# Designing a minibinder against a tick lipocalin

The target was a lipocalin from Rhipicephalus appendiculatus.

Target sequence: MVKATYSTDPVWGNDFTCLSVVADDYNEDEKSVEAGFLFMNTDEPVYQIAYEKVTAVKMYGYNKENALKYETEDGSLLTDVLAFSDDNCDVIYVPGTDGREEGYELWAKDYKNVPDSCLEKFNEYAAGRQIRDVFTDDCIPE

Starting binder sequence: MSEKLEEYLDELMDLVEEFFGDDPEAMEYFESAKDVKELILRIMKYIAKNVLPKIDSEDQEEQVQKIINALMKLNVEYFKEN

A model of the two together, with the target as the first chain:
């Protein structure tokens, strides 16, 4: 995750930073991937791991999968909305439900080389909100 | 594979062997990975599901944290090239 408009999440914790994901091959039959997440937060300022199944679902009456669903360790189901996606980046909408802060996040393959089109698209959705860098050079362990 | 990627992979696997060396099931699971991405995923999964819930000493926490840091370095370097 390169940028976000929010800072606290029930999964990632308070003021989370350095959030990255590794995803296994997409399972077409289940419409899901298994994914590993690495992140930090202010409660535990060392790297943490989450490993979760992420499922593509249909929402808002669309005829194609446009959202991601995943289960937390305590059995809660969280849903993120795919606001924009191309080969270079994803813009995700986080609904302000289930104790989550409403906002937007930008994912890209390389935090140092985010295409301008991705930044423009994210800034369009994030208009008027505070934007923070989530993954920076400070995230790389010595 | 780049020189930096190889270095981080070697560092990771040294730490993994130090911690998991007495667990042949875990080592077989890791060593049978087909590529670097699958290796990263398998180690992450095993730590998240089997290690973290059972960890009960400061020494184990420190060793696991070294593995997680090595995973992060490898992950960043891998996805720059892929």

All structures and binding effects described here were predicted by computation, and none was measured in a laboratory.

## The contacts around target Val22

Trial 1 made I40M in the starting binder, the first template, whose Ile40 in helix 3 rested on target Val22. The mutation was predicted to be harmless, and the template was kept. Methionine also reached Val22, suggesting that either hydrophobic side chain could cover it.

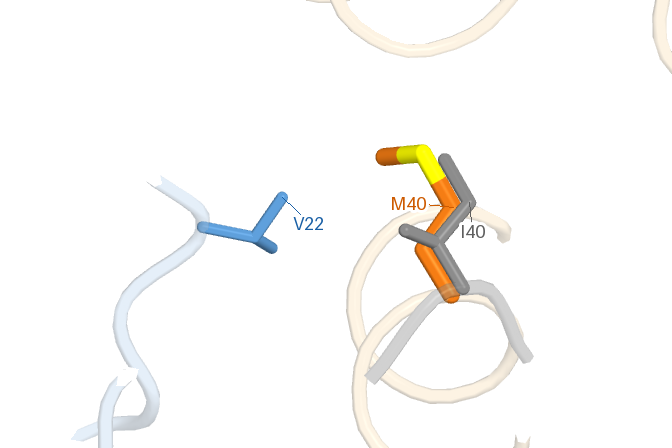
I40M beside target Val22, with the old side chain in gray, the new one in orange and the target in blue. Dashes in these pictures mark polar contacts in a single prediction; the text follows the consensus of the predictions, so the two can differ.

Trial 2 made F79Q in helix 4, where Phe79 also lay against target Val22. Predicted binding was stronger, and this design became the template. Gln79 only grazed target Val21 and Lys109, but binder Met72, Asn75 and Lys80 gained contacts with target Ser20, Val22 and Asp110, respectively. Removing the bulky ring may have let the helix settle more closely.

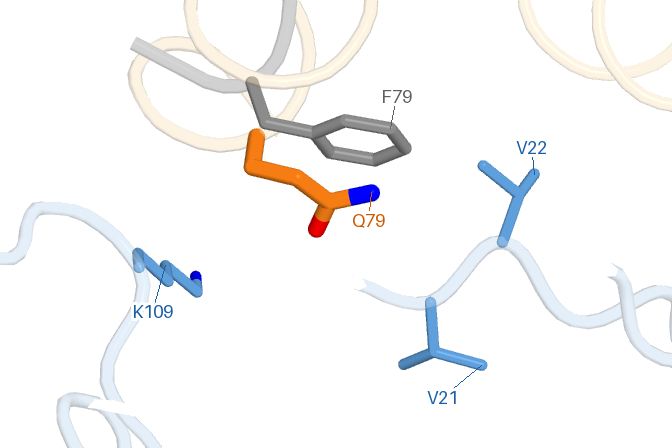
F79Q with target Val21, Val22 and Lys109.

## Along binder helices 3 and 4

Trial 3 was M72L+N82W. Binder Met72 touched target Ser20, Leu38, Tyr47, Phe135 and Pro141, while the terminal Asn82 brushed target Lys109. The pair scored level with the template and was not adopted. Leu72 kept all those partners except Ser20, and Trp82 stayed peripheral, so the hydrophobic packing seemed largely preserved.

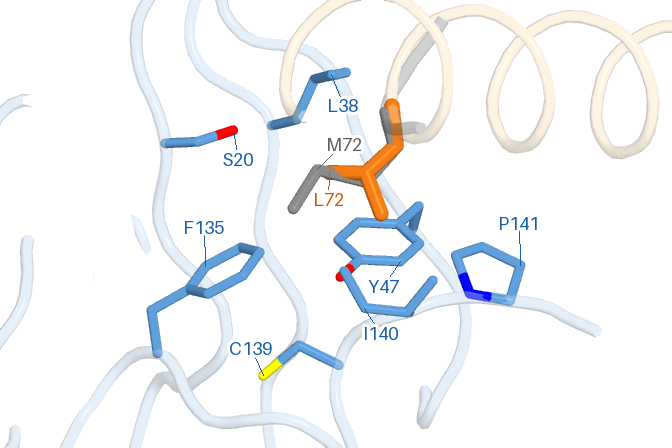
M72L among target Ser20, Leu38, Tyr47, Phe135 and Pro141.

Trial 4 made L41I in helix 3, where Leu41 met target Val22 and Asp24. The modelled interaction got weaker, so leucine stayed. Ile41 added contacts with target Ala23 and Tyr51, while binder Lys49 lost its hydrogen bond to the Tyr51 backbone. These contacts gave no clear explanation, although isoleucine's branch next to the backbone generally suits a helix less well.

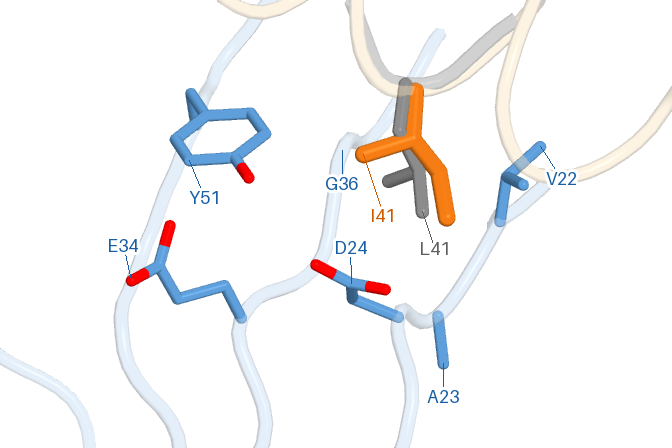
L41I with target Val22, Ala23, Asp24 and Tyr51.

Trial 5, I40R+L71P, replaced the isoleucine on target Val22 and a helix 4 leucine that skimmed target Leu38 and Ile49. The pair was predicted to be very harmful and was discarded. Arg40 still met Val22, but Pro71 had no stable contact, and binder Met72 and Asn75 let go of target Ser20. Proline cannot donate a helical hydrogen bond and probably distorted helix 4, though its effect was not isolated.

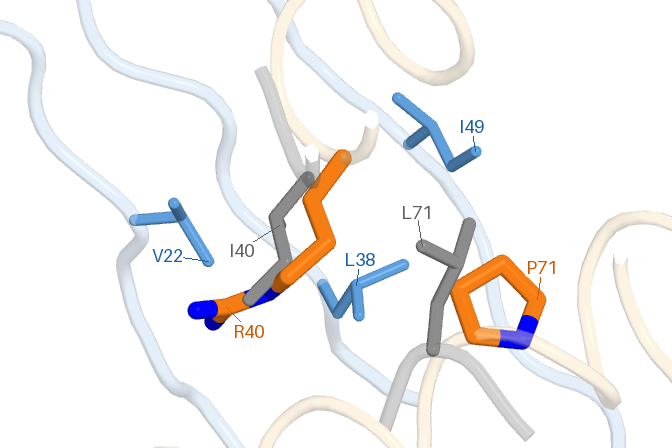
I40R+L71P with target Val22, Leu38 and Ile49.

Trial 6 made K37N in helix 3, where Lys37 formed a salt bridge with target Asp25. Expected affinity was about the same, and the template stood. Asn37 instead hydrogen-bonded to the backbone of target Ala23, and binder Lys34 took up a bridge to Asp25, perhaps compensating.

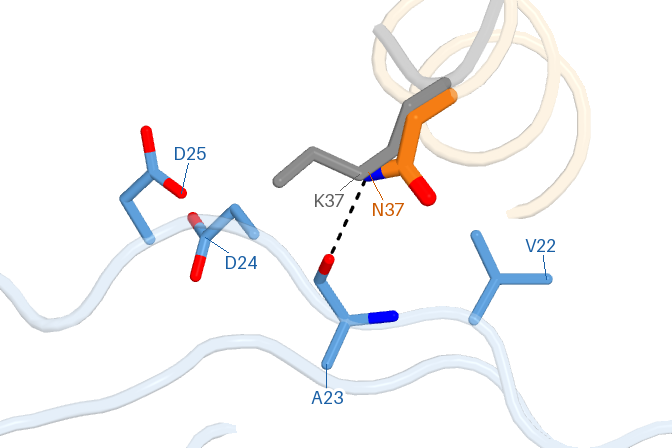
K37N beside target Ala23, Asp24 and Asp25.

Trial 7 introduced Q65E in helix 4, where Gln65 leaned on target Val46. It was predicted to be harmless but was not carried forward. Glu65 kept the contact, suggesting that its similar shape mattered more here than its charge.

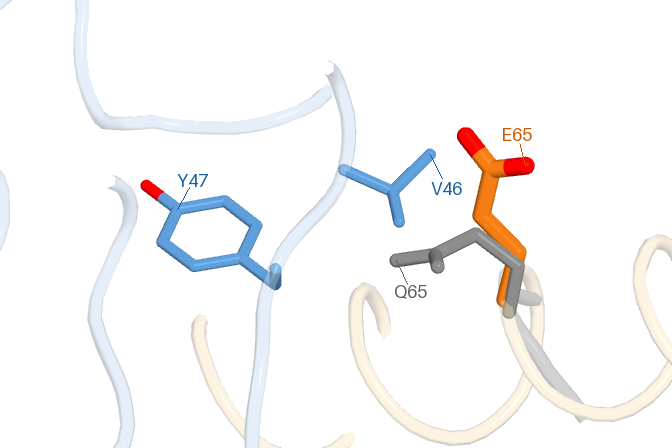
Q65E with target Val46 and Tyr47.

## The strand surface at target Leu38 and Ile49

Trial 8 combined M44K+L71F+M72L. Binder Met44, in helix 3, covered target Gly36, Phe37, Leu38 and Ile49. Binder Leu71 lay at the edge of that patch, and Met72 spanned target Ser20, Leu38, Tyr47, Phe135 and Pro141. The design scored far below the template and was dropped. It could not be placed reliably on the target. A charge on this hydrophobic surface was a plausible cause, though the added ring may have contributed.

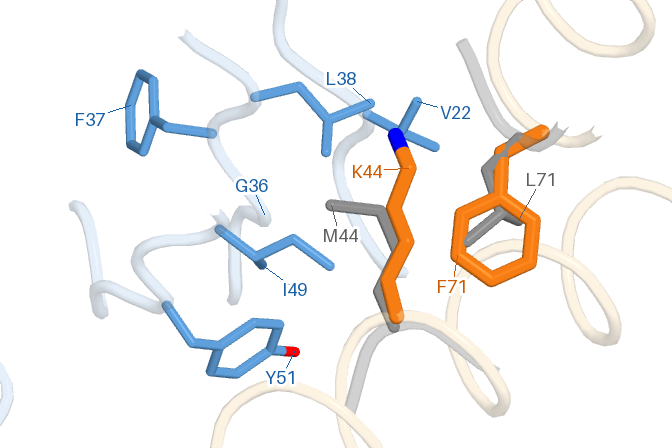
M44K+L71F with target Gly36, Phe37, Leu38 and Ile49.

Trial 9, L71A+M72H+V76P, changed the same two helix 4 residues along with Val76, which touched target Phe135 and Ile140. Predicted binding was much weaker, leaving the template in place. The binder shifted: Ala71 had no lasting contact, His72 hydrogen-bonded to target Tyr47 and the Cys139 backbone, and Pro76 moved onto target Val22. Proline may again have disrupted the helix, but the three effects could not be separated.

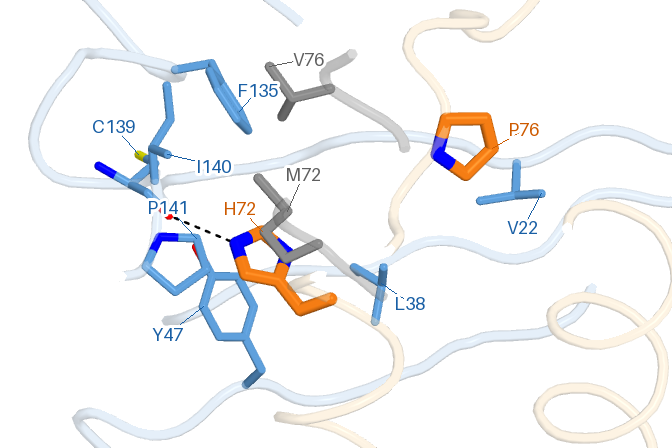
M72H+V76P with target Val22, Tyr47, Phe135, Cys139 and Ile140.

Trial 10, M44H+M72R, replaced both binder methionines that met target Leu38. The pair was expected to reduce affinity and was set aside. His44 kept methionine's partners and added target Tyr51, whereas Arg72 touched only target Leu38 and Ile140. Both the polarity at position 44 and the lost packing at position 72 could have been costly.

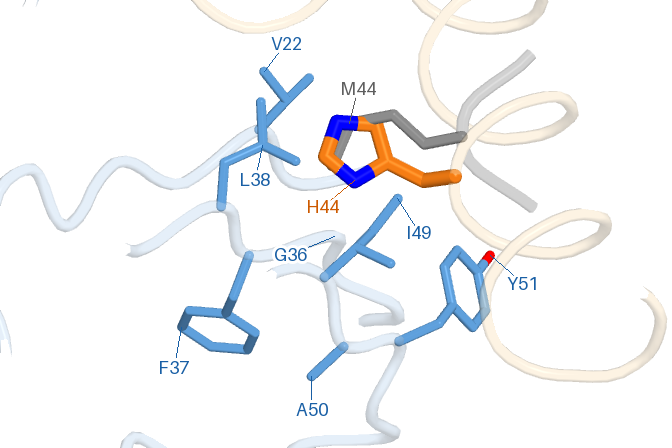
M44H with target Gly36, Phe37, Leu38, Ile49 and Tyr51.

Trial 11 was M44W+K45L+Q65I. Binder Met44 covered the patch around target Leu38, Lys45 bridged to target Glu34 and lay on Tyr51, and Gln65 met target Val46. The modelled interaction got far weaker, and the template was retained. No trustworthy bound arrangement emerged. Tryptophan may have been too large, and leucine could not supply the salt bridge.

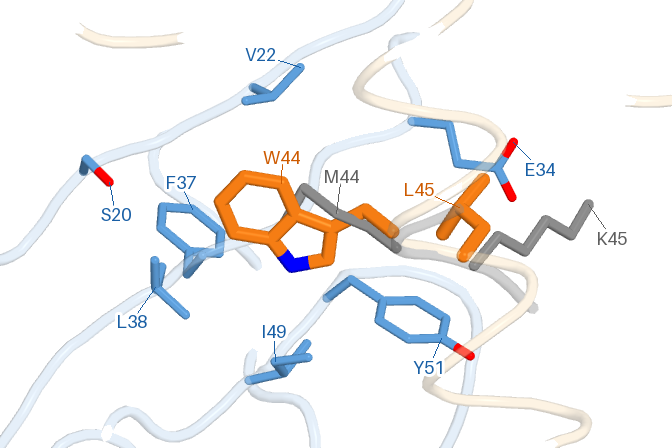
M44W+K45L with target Glu34, Leu38, Ile49 and Tyr51.

Trial 12 made M44F alone, replacing the methionine over target Gly36, Phe37, Leu38 and Ile49. It was predicted to be harmful and was not kept. Phe44 additionally reached target Val22 and Tyr51, but binder Met72 and Asn75 lost target Ser20. The rigid ring probably fitted less well than flexible methionine, despite touching more residues.

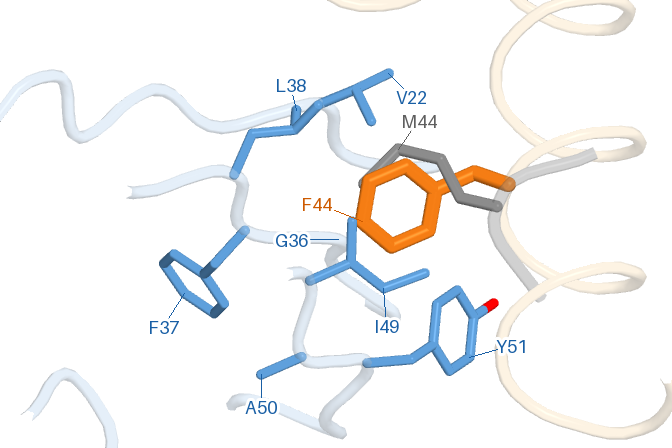
M44F with target Val22, Gly36, Leu38, Ile49 and Tyr51.

## Helix 3 between target Asp25 and Tyr51

Trial 13 made K37R at the lysine paired with target Asp25. Predicted binding hardly changed, so lysine stayed. Arg37 kept the salt bridge and added a hydrogen bond to the backbone of target Ala23, possibly worth little in competition with water.

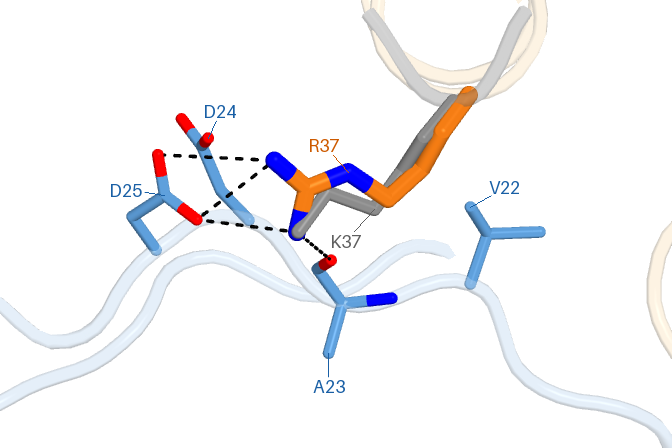
K37R beside target Ala23, Asp24 and Asp25.

Trial 14 combined L41I+A48F+M72L. Binder Leu41 met target Val22 and Asp24, Ala48 in helix 3 scarcely reached target Ile49 and Tyr51, and Met72 occupied its site by target Tyr47. The design scored above the template and replaced it. Phe48 lay across target Ile49, Ala50, Tyr51 and Glu73, Ile41 added target Ala23 and Tyr51, and Leu72 gave up target Ser20. L41I had been unfavorable alone and M72L part of a neutral pair, so the ring's broader coverage was the likeliest explanation, although A48F was never tested alone.

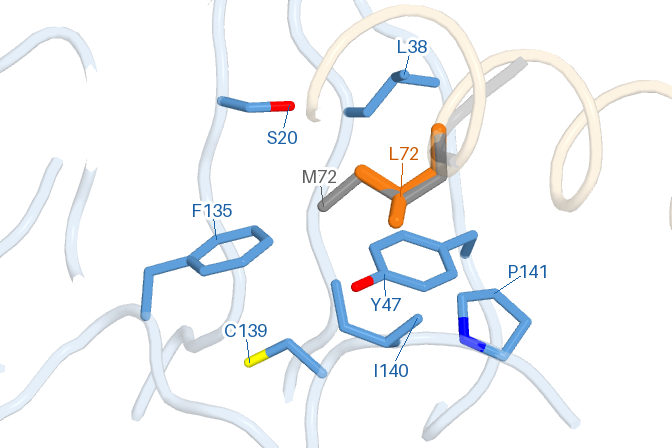
M72L with target Ser20, Leu38, Tyr47, Phe135 and Pro141.

Trial 15 made M44K, where Met44 now touched target Val22, Gly36, Phe37, Leu38 and Ile49. The mutation was expected to reduce affinity and was rejected. Lys44 hydrogen-bonded to the backbone of target Gly36 and reached Tyr51, but left Val22 and Phe37. That bond probably did not repay the cost of drawing a charge out of water.

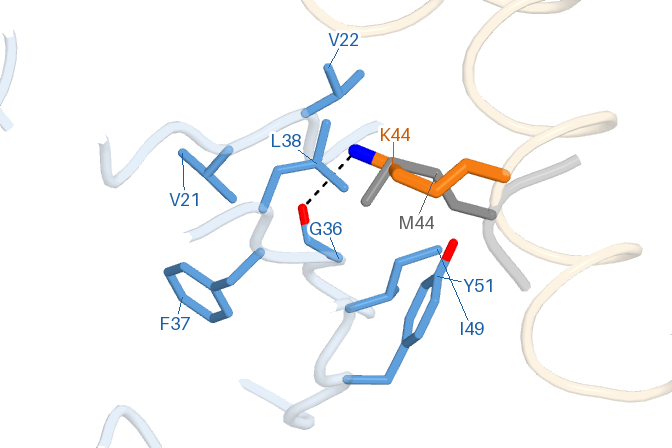
M44K with target Val22, Gly36, Phe37, Leu38 and Ile49.

Trial 16, K37R+K45R, exchanged the lysines bridging to target Asp25 and Glu34. The pair was predicted to be harmless, and the template was unchanged. Both bridges survived, Arg45 stayed on target Tyr51, and Arg37 again bonded to the backbone of target Ala23. Either positive side chain seemed adequate.

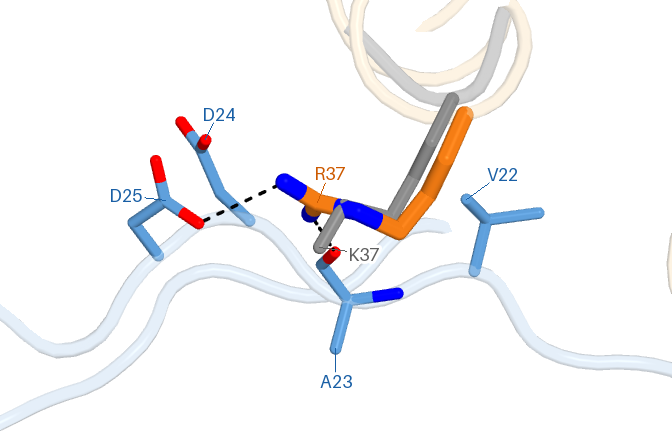
K37R with target Val22, Ala23, Asp24 and Asp25.

## Helix 4 between target Ser20 and Pro141

Trial 17 was K45R+V76L+N82I. Binder Lys45 engaged target Glu34 and Tyr51, Val76 sat on target Phe135 and Ile140, and Asn82 brushed target Lys109. The design scored below the template and was abandoned. Positions 45 and 82 kept their contacts, but Leu76 lost target Ile140, and binder Lys80 lost target Asp110. Since K45R had been tolerated in trial 16, a poorer fit of the longer leucine was a reasonable but unproven cause.

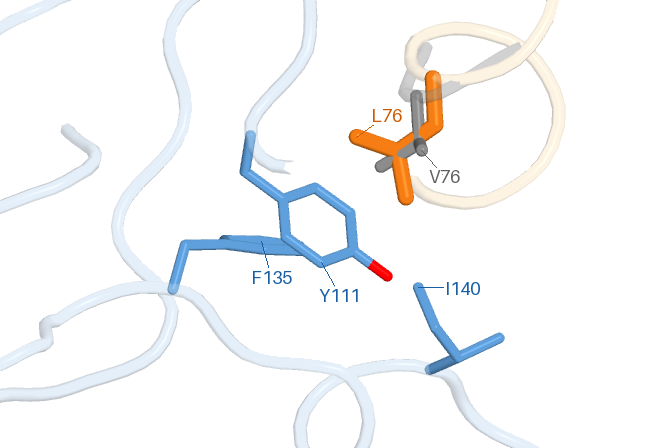
V76L with target Tyr111, Phe135 and Ile140.

Trial 18 made I41L+L72Q. Binder Ile41 touched target Val22, Ala23, Asp24 and Tyr51, while Leu72 touched target Leu38, Tyr47, Phe135 and Pro141. The pair was expected to enhance affinity and entered the template. Leu41 kept all its position's partners but Tyr51. Gln72 preserved leucine's packing and added hydrogen bonds to target Ser20, Tyr47 and the Cys18 backbone, while binder Asn75 regained its bond to Ser20. Glutamine apparently suited a hydrophobic site rimmed by polar groups, but restoring Leu41 may also have helped, as trial 4 suggested.

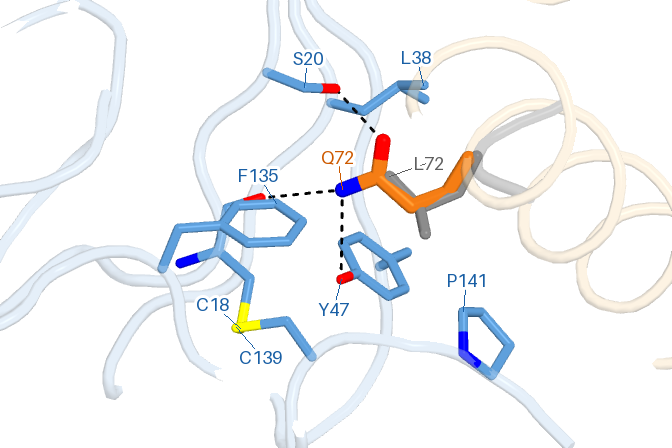
L72Q among target Cys18, Ser20, Leu38, Tyr47, Phe135 and Pro141.

## The whole interface

The best design came from trial 18. It differed from the start by A48F+M72Q+F79Q, and its predicted binding was far stronger, with a confidently modelled interface.

Final binder sequence: MSEKLEEYLDELMDLVEEFFGDDPEAMEYFESAKDVKELILRIMKYIFKNVLPKIDSEDQEEQVQKIINALQKLNVEYQKEN

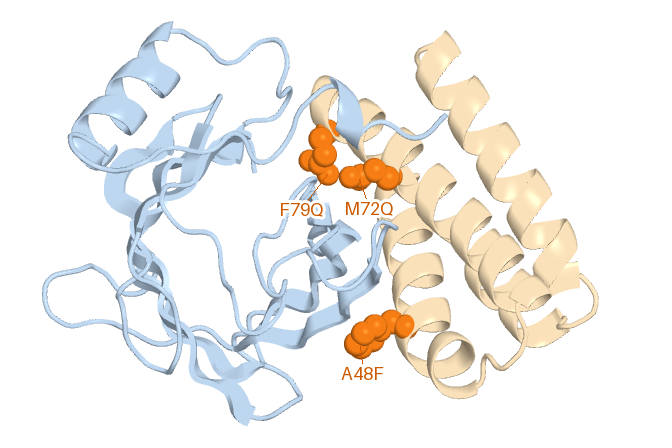
The final complex, with the target in pale blue, the binder in pale orange and the side chains that differ from the start as orange spheres.

The predictions favored a hydrophobic face on binder helix 3: leucine at position 41 on target Val22, flexible methionine at 44 over target Gly36, Leu38 and Ile49, and probably phenylalanine at 48 against target Tyr51. Beside this face, lysine or arginine at binder positions 37 and 45 paired with target Asp25 and Glu34, although asparagine also served at 37.

On helix 4, they favored glutamine over phenylalanine at position 79. Combined mutations also pointed to glutamine at 72, able both to pack and to hydrogen-bond near target Ser20 and Tyr47, and to compact valine at 76 against target Phe135 and Ile140. The predictions argued against charged or ring-bearing side chains at binder position 44, isoleucine at 41 and, judging from combinations only, proline within helix 4.